# Mutating a nanobody against a type IIA topoisomerase A subunit

The target was the A subunit of a type IIA topoisomerase (DNA gyrase/topo II, topoisomerase IV) from Euryarchaeota.

Target sequence, possibly a single domain: MGSYFRGDVLLAPLCIAPGRGQKTRPVVVLATRGRSDLVVSPVSGSPPFEGPVVPLSLTDFSEGGLALSGDSYLLTTRICTIRAADVVGKKGRLSEEAIRELLP

Starting nanobody, numbered sequentially like the target: QVQLQESGGGLVQPGGSLRLSCTASESLSSITFMGWYRQISGKERELVARILIGLNWTDYSDSVKGRFTITRDNTKNTVYLQMNSLKRGDTAVYYCNAETYRGSTSYNIWGQGTQVTVSS

The predicted pose of the binder on its target:
């Protein structure tokens, strides 16, 4: 049923670090996984403390975007799977150039 | 055009182990995901395990977690699937897969498949 593709930017509940509850966060779709799941990378307003710094800007979007409030970062050390049915909504989509240059 | 060469299948008793290999004809750096799917007789091909090459992130089906381990050796353009604690339900043809992306579009390359049979 999911109609989400690599490069889509979604809002979804996400399992977070141990000892923390599930929170709704922006994510970028990296791949589908079977018929019902997605491999995603979370997006944060803060740069990661360790690992690659992958900034996202509004010029990386071909549709929509994340909130107007500032900087966003792709957290490639936090990749996980989610169920497409749990997606809250679509926030936008990255351009083909951004998909090619920024996503693993 | 990338080609995949698989090896390592065979017949094993329940509780036994096998190790599968899959070698790509080109550098793994052009591949996004590499790993194995399997086709159990009468069922659709399903994910077993794969590696997101650029980040060394691994993805296992629930049915094999804790029993199977996927690893890679970039210098040999090879991934390995160590299959431990094998069960009769693991009997299947195992296919190596390499998935690449050109922008948002995926392209898949498949090996010929190797039979794994778990039988007493």

All structures and outcomes described here were computed rather than measured, and real binding may differ.

1. Versus the starting design, the first reference, Leu55Tyr was predicted to bind about equally well. In CDR2, Leu55 lay against target Thr76, Ile79 and Pro104. The tyrosine kept Thr76 and Pro104 but let go of Ile79, while the backbone of binder Gly103 gained a hydrogen bond to target Arg6. These changes may have offset each other, and the leucine stayed.

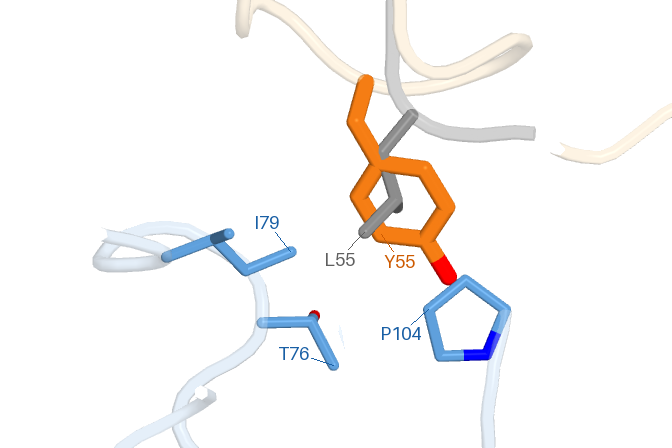
Leu55Tyr, with the old side chain in gray, the new one in orange and target Thr76, Ile79 and Pro104 in blue. Each close-up shows one of several predicted models, with close polar atoms joined by dashes; the text goes by what most predictions agree on, which may be fewer bonds.

2. With Ser104Ile, predicted affinity went sharply down. This CDR3 serine hydrogen-bonded to target Glu96 through its backbone and its hydroxyl. Isoleucine only grazed target Arg6, Arg93 and Ile99, and binder Trp57 came away from target Thr81. A branched hydrocarbon offers a carboxylate no hydrogen bond, which probably accounted for much of the loss.

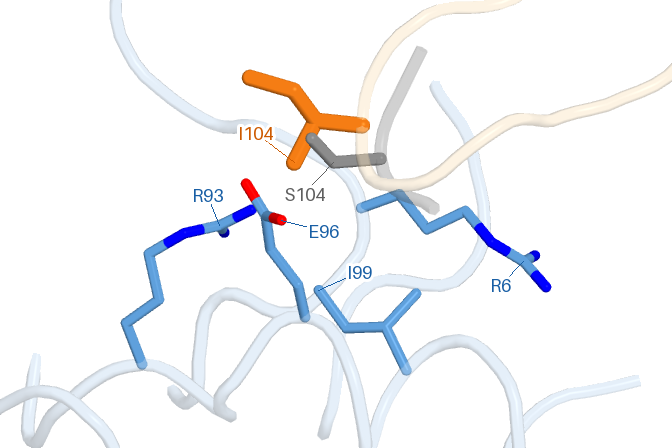
Ser104Ile beside target Arg6, Arg93, Glu96 and Ile99.

3. For Leu55Ile + Trp57Tyr, the predicted outcome was a loss of affinity. Trp57, in CDR2, covered target Val39, Ile79 and Thr81 and hydrogen-bonded to the Ile79 backbone. Tyrosine still met Val39 and Ile79 but bonded to Thr81 instead, while Ile55 lost target Thr76. The indole may have suited this patch better, although neither mutation was tested alone.

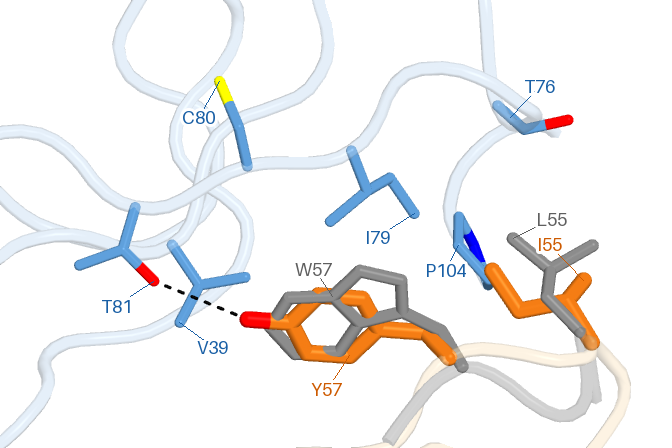
Leu55Ile + Trp57Tyr among target Val39, Thr76, Ile79, Cys80, Thr81 and Pro104.

4. Following Asp59Ser, the modelled complex showed severely impaired binding. Asp59, in CDR2, had rested against target Arg33 and formed a salt bridge with it. The serine variant could not be placed reliably on the target, so its contacts were unknown. Removing the negative charge opposite the arginine was the likeliest cause.

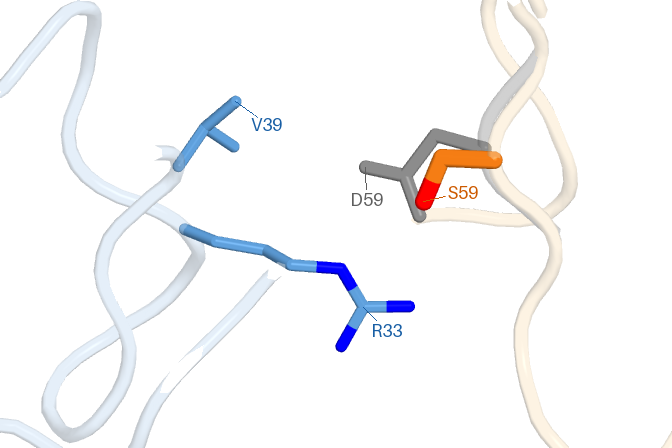
Asp59Ser laid onto the reference pose, near target Arg33 and Val39.

5. Against the reference, Phe33Asn + Leu52Thr was predicted to bind far worse. Phe33 of CDR1 had sat on target Ala31, and Leu52 of CDR2 on target Pro104. No dependable binding mode emerged for the variant. Smaller, more polar side chains would be expected to cover those nonpolar spots poorly, though the cost could not be divided between them.

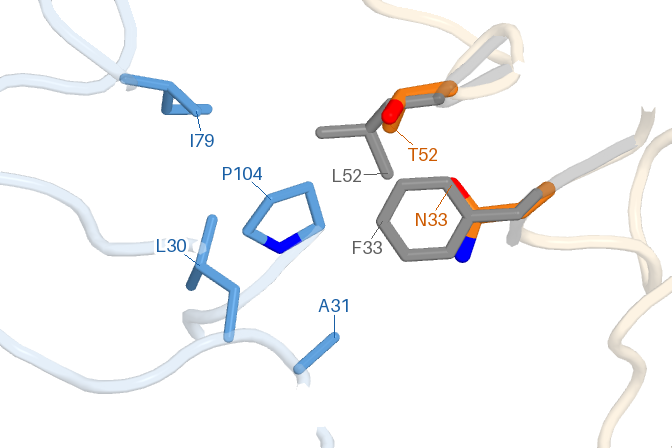
Phe33Asn + Leu52Thr overlaid on the reference pose, with target Leu30, Ala31, Ile79 and Pro104.

6. Phe33Tyr + Leu55Phe sent computed affinity steeply down. The original residues had contacted target Ala31 and the Thr76, Ile79 and Pro104 patch, respectively, whereas the variant's placement was uncertain. Since position 55 had tolerated a ring in round 1, suspicion fell on the new hydroxyl at binder position 33, which may have been awkward to bury against an alanine.

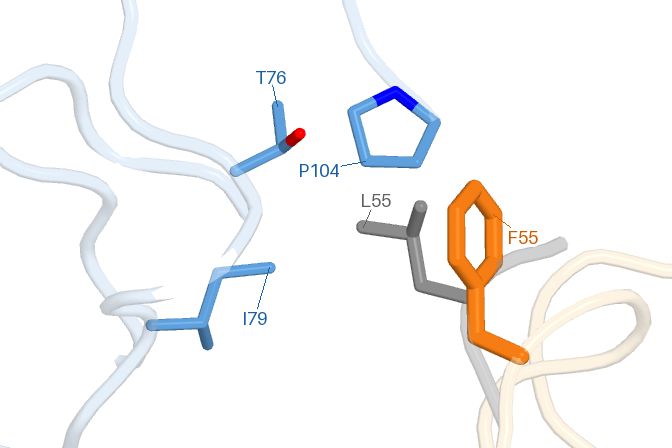
Leu55Phe laid onto the reference pose, beside target Thr76, Ile79 and Pro104.

7. The prediction for Gly103Leu was a large loss of affinity. The CDR3 glycine had only brushed target Arg6, Glu96 and Ile99. Leucine pressed against Glu96, but binder Ser104 lost its hydrogen bonds to that glutamate, and binder Trp57 lost target Thr81. The added bulk seemed to displace the loop, trading good polar interactions for a poorly matched contact.

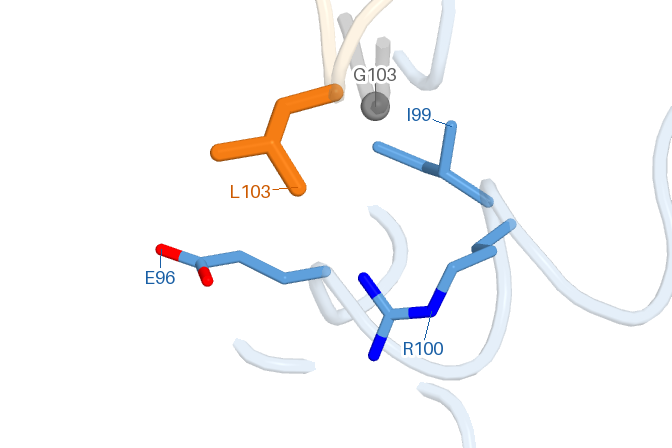
Gly103Leu beside target Glu96, Ile99 and Arg100.

8. After Gly103Tyr + Ser104Asn, the complex showed much weaker predicted binding. Both CDR3 residues grew larger, where glycine had skimmed the surface and serine had bonded to target Glu96. There was no trustworthy pose to inspect, but together with rounds 2 and 7 the result suggested little room at this part of the loop.

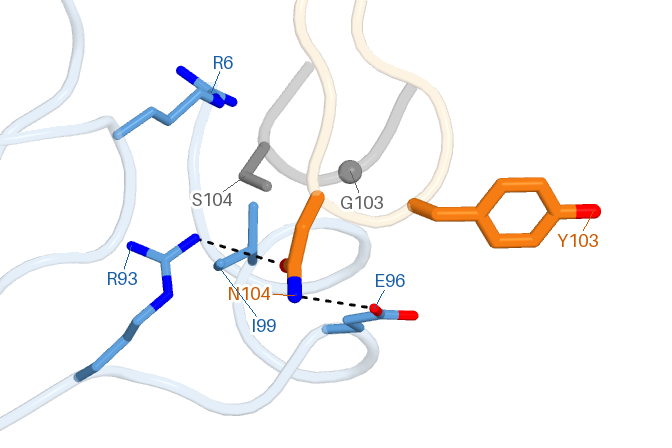
Gly103Tyr + Ser104Asn with target Arg6, Arg93, Glu96 and Ile99.

9. Compared with the reference, Asn56Gly was predicted to bind better. Neither residue at this CDR2 position made a lasting contact with the target, so contacts did not explain the gain. Glycine allows unusual backbone angles and may have eased the turn between binder Leu55 and Trp57. This variant became the reference.

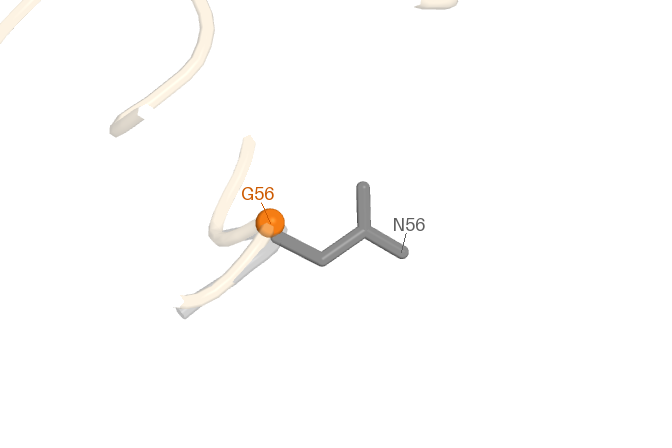
Asn56Gly, with no target residue close enough to be drawn.

10. With Phe33Tyr + Leu52Asn, expected affinity fell a long way. Binder Phe33 and Leu52 had supplied nonpolar contacts to target Ala31 and Pro104, and the variant found no convincing position. Both mutations added polarity there. Tyr33 had also featured in round 6, but again a second mutation prevented assigning it the blame.

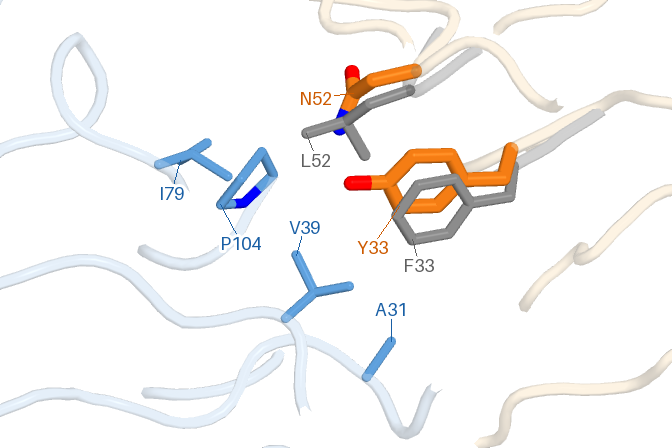
Phe33Tyr + Leu52Asn overlaid on the reference pose, with target Ala31, Val39, Ile79 and Pro104.

11. For Leu55Val + Asp59Gln, the computed outcome was a heavy loss of affinity. In the current reference Leu55 touched target Thr76 and Pro104, and valine reached only the proline. Gln59 gave up the salt bridge and merely skirted target Arg33, Val39 and Thr81. Binder Arg50 and Tyr60 lost hydrogen bonds to target Thr32 and Arg33, respectively, and binder Trp57 left target Thr81. As in round 4, the missing charge probably mattered.

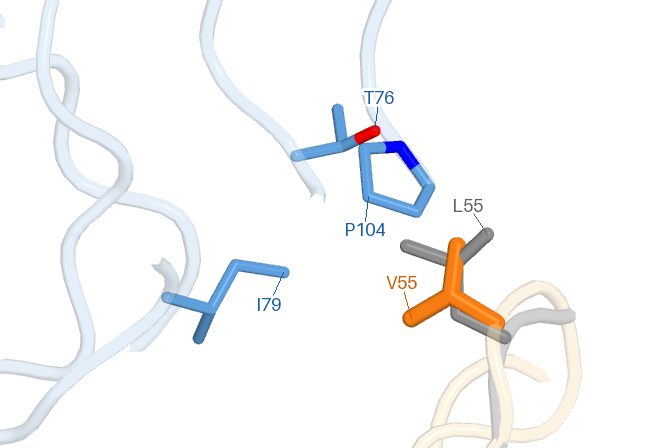
Leu55Val beside target Thr76, Ile79 and Pro104.

12. Following Thr32Val + Leu52Pro, modelled binding was greatly impaired. Binder Thr32, in CDR1, had made only glancing contact with target Arg6 and Pro104, while Leu52 lay against that proline. The variant's pose was unresolved. Proline at 52 removed the leucine's reach and could have distorted the CDR2 backbone, making it the more plausible culprit.

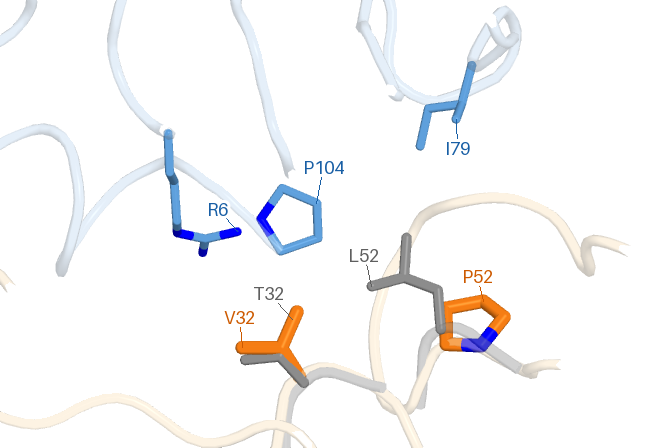
Thr32Val + Leu52Pro laid onto the reference pose, near target Arg6, Ile79 and Pro104.

13. Versus the reference, Arg102Met + Ser104Thr was expected to bind worse. Position 102 of CDR3 had no persistent target contact before or after. Ser104 had hydrogen-bonded to target Arg93 and, through its backbone, to Glu96, whereas threonine leaned on target Phe5. Binder Arg50 was no longer close to target Arg33, but any relief of repulsion apparently fell short of compensating.

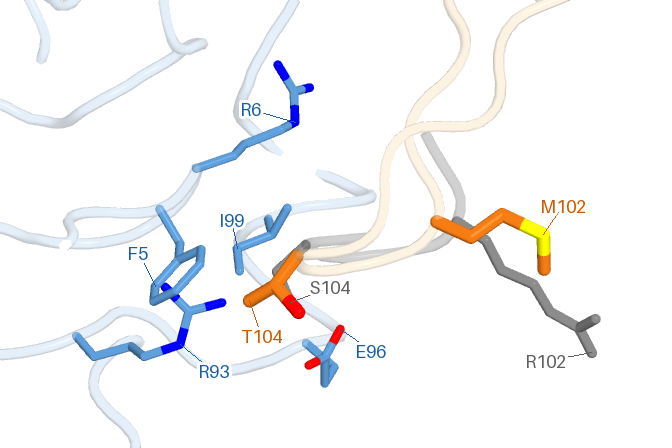
Arg102Met + Ser104Thr with target Phe5, Arg6, Arg93, Glu96 and Ile99.

14. Arg50Leu + Leu52Gly brought predicted affinity far down. Arg50, in CDR2, sat near the like charge of target Arg33, but it also hydrogen-bonded to the backbone of target Thr32. A leucine side chain could not make that bond, and Gly52 had nothing to lay on target Pro104. With no reliable pose, either change could have been responsible.

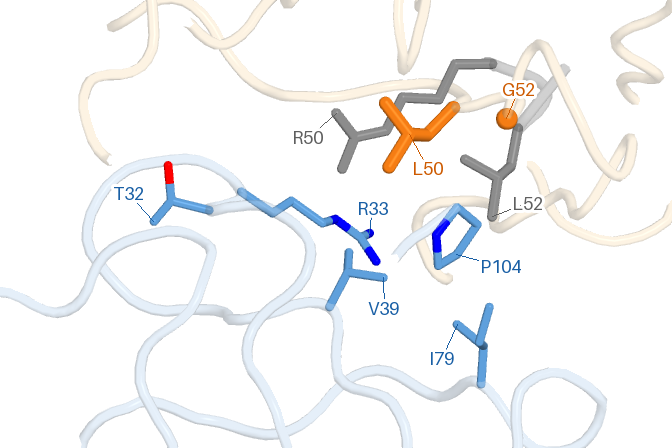
Arg50Leu + Leu52Gly with target Thr32, Arg33, Val39, Ile79 and Pro104.

15. The predicted result of Leu55Gly was a loss of affinity. Leucine had rested on target Thr76 and Pro104, and glycine kept no consistent contact. This single mutation suggested that covering the patch was worth something, even though the position had accepted a different large side chain.

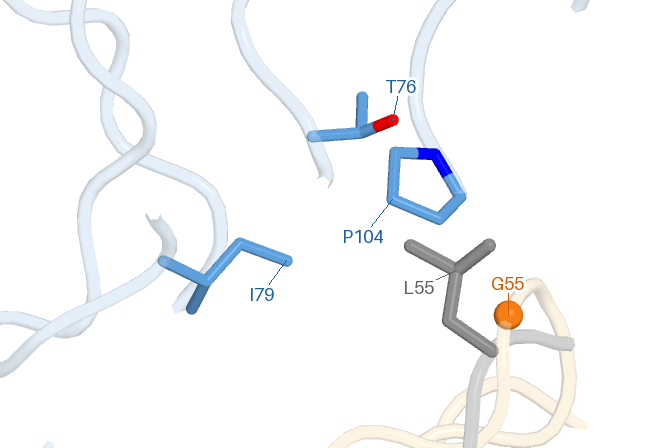
Leu55Gly beside target Thr76, Ile79 and Pro104.

16. After Asp59Glu, the computed complex showed badly impaired binding. Glutamate kept the packing and salt bridge with target Arg33 and added a hydrogen bond to target Thr81. However, the backbone of binder Tyr60 lost its bond to Arg33, binder Trp57 lost Thr81, and binder Arg50 no longer lay near Arg33. The extra methylene probably upset the local geometry, so charge alone was not enough.

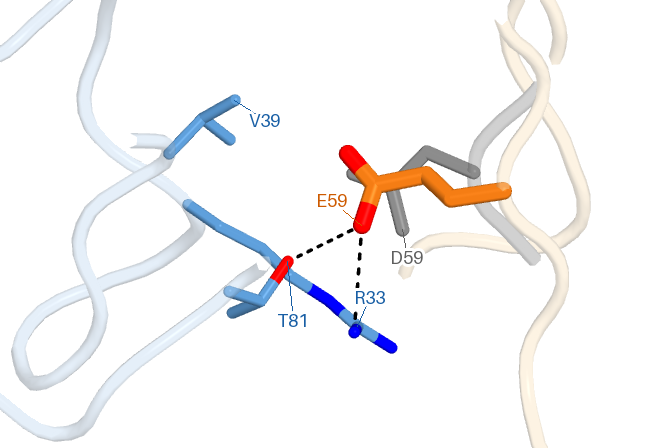
Asp59Glu beside target Arg33, Val39 and Thr81.

17. Relative to the reference, Gly54Ala + Leu55Tyr was predicted to bind better. In CDR2, Ala54 just reached target Pro104, where glycine had made no regular contact. Tyr55 kept target Thr76 and Pro104 and added Pro52 and Ile79. Binder Thr32 settled onto target Pro104, and the binder Gly103 backbone bonded to target Arg6, while hydrogen bonds from binder Arg50 to target Thr32 and binder Ser104 to target Arg93 disappeared. Tyrosine alone had been neutral in round 1, so Ala54, Gly56 or both may have helped seat the ring, though no variant isolated this. Both mutations joined the reference.

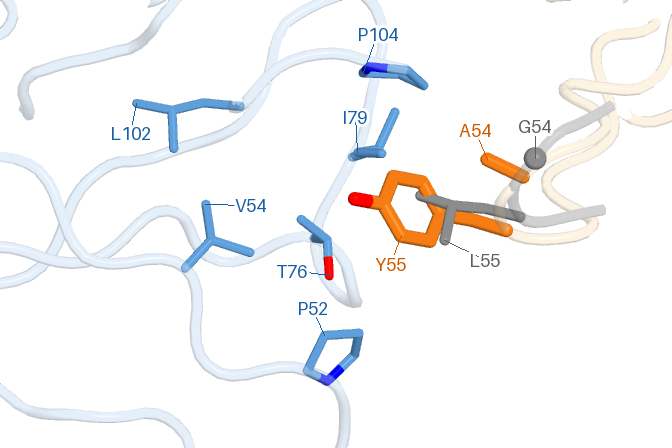
Gly54Ala + Leu55Tyr among target Pro52, Val54, Thr76, Ile79, Leu102 and Pro104.

18. With Tyr55Ser + Gly103Ser, modelled affinity dropped sharply. Tyr55 had spanned target Pro52, Thr76, Ile79 and Pro104, and the Gly103 backbone had bonded to target Arg6. The variant could not be positioned with any certainty. Serine was probably too small for the first site and may have crowded the second, and neither mutation was kept.

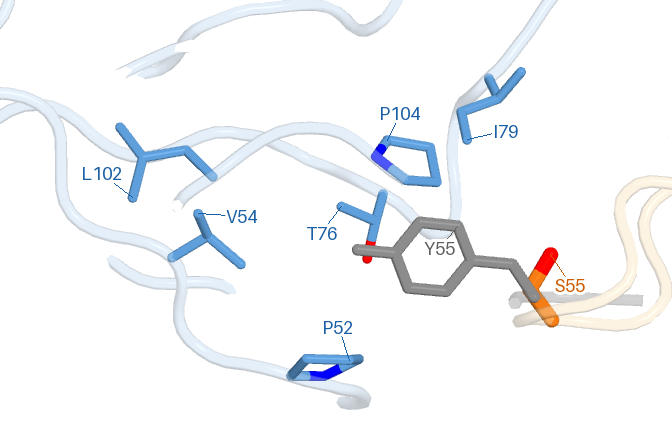
Tyr55Ser laid onto the reference pose, with target Pro52, Val54, Thr76, Ile79, Leu102 and Pro104.

The best design came from round 17 and carried Gly54Ala + Leu55Tyr + Asn56Gly. It was predicted to bind far better than the start, with a confidently modelled interface.

Final sequence: QVQLQESGGGLVQPGGSLRLSCTASESLSSITFMGWYRQISGKERELVARILIAYGWTDYSDSVKGRFTITRDNTKNTVYLQMNSLKRGDTAVYYCNAETYRGSTSYNIWGQGTQVTVSS

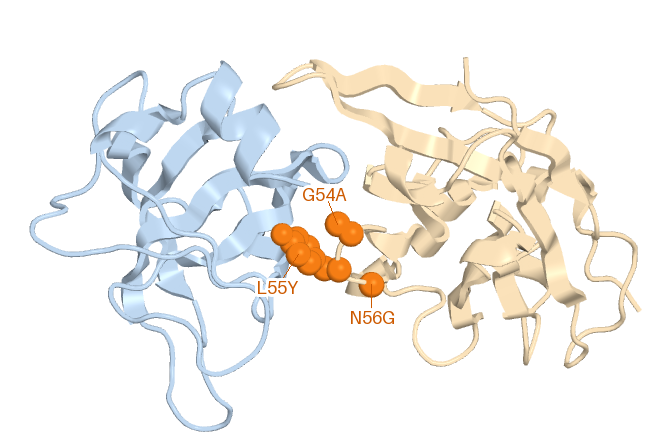
The whole final complex, with the target in pale blue, the binder in pale orange and the side chains that differ from the start as orange spheres.

Overall, the predictions favored a binder that covered the target's largely nonpolar surface around Ile79 and Pro104 with large CDR2 side chains. That meant Leu52 on the proline, Tyr55 extending to target Pro52 and Thr76 from between small neighbors, and Trp57 lying across target Val39, Ile79, Cys80 and Thr81 while bonding to the Ile79 backbone. Binder Thr32 and Phe33 added packing on target Pro104 and Ala31. The case for binder positions 32, 33, 52 and 57 rested on contacts and paired mutations only.

The polar positions appeared to need an exact fit. Aspartate was preferred at binder position 59, meeting target Arg33 alongside the Tyr60 backbone. In CDR3, the small Gly103 and Ser104 were favored for hydrogen bonding to target Arg6 and Glu96. Binder Tyr101 also lay on Arg6, and framework Glu44 formed a salt bridge with target Arg35 in the final model, but neither was varied.

The predictions argued against neutralizing or lengthening binder Asp59, adding bulk at 103 or 104, stripping the side chain from 55, and making 33 and 52 smaller or more polar. They favored keeping those contacts intact while adjusting the CDR2 turn at positions 54 to 56.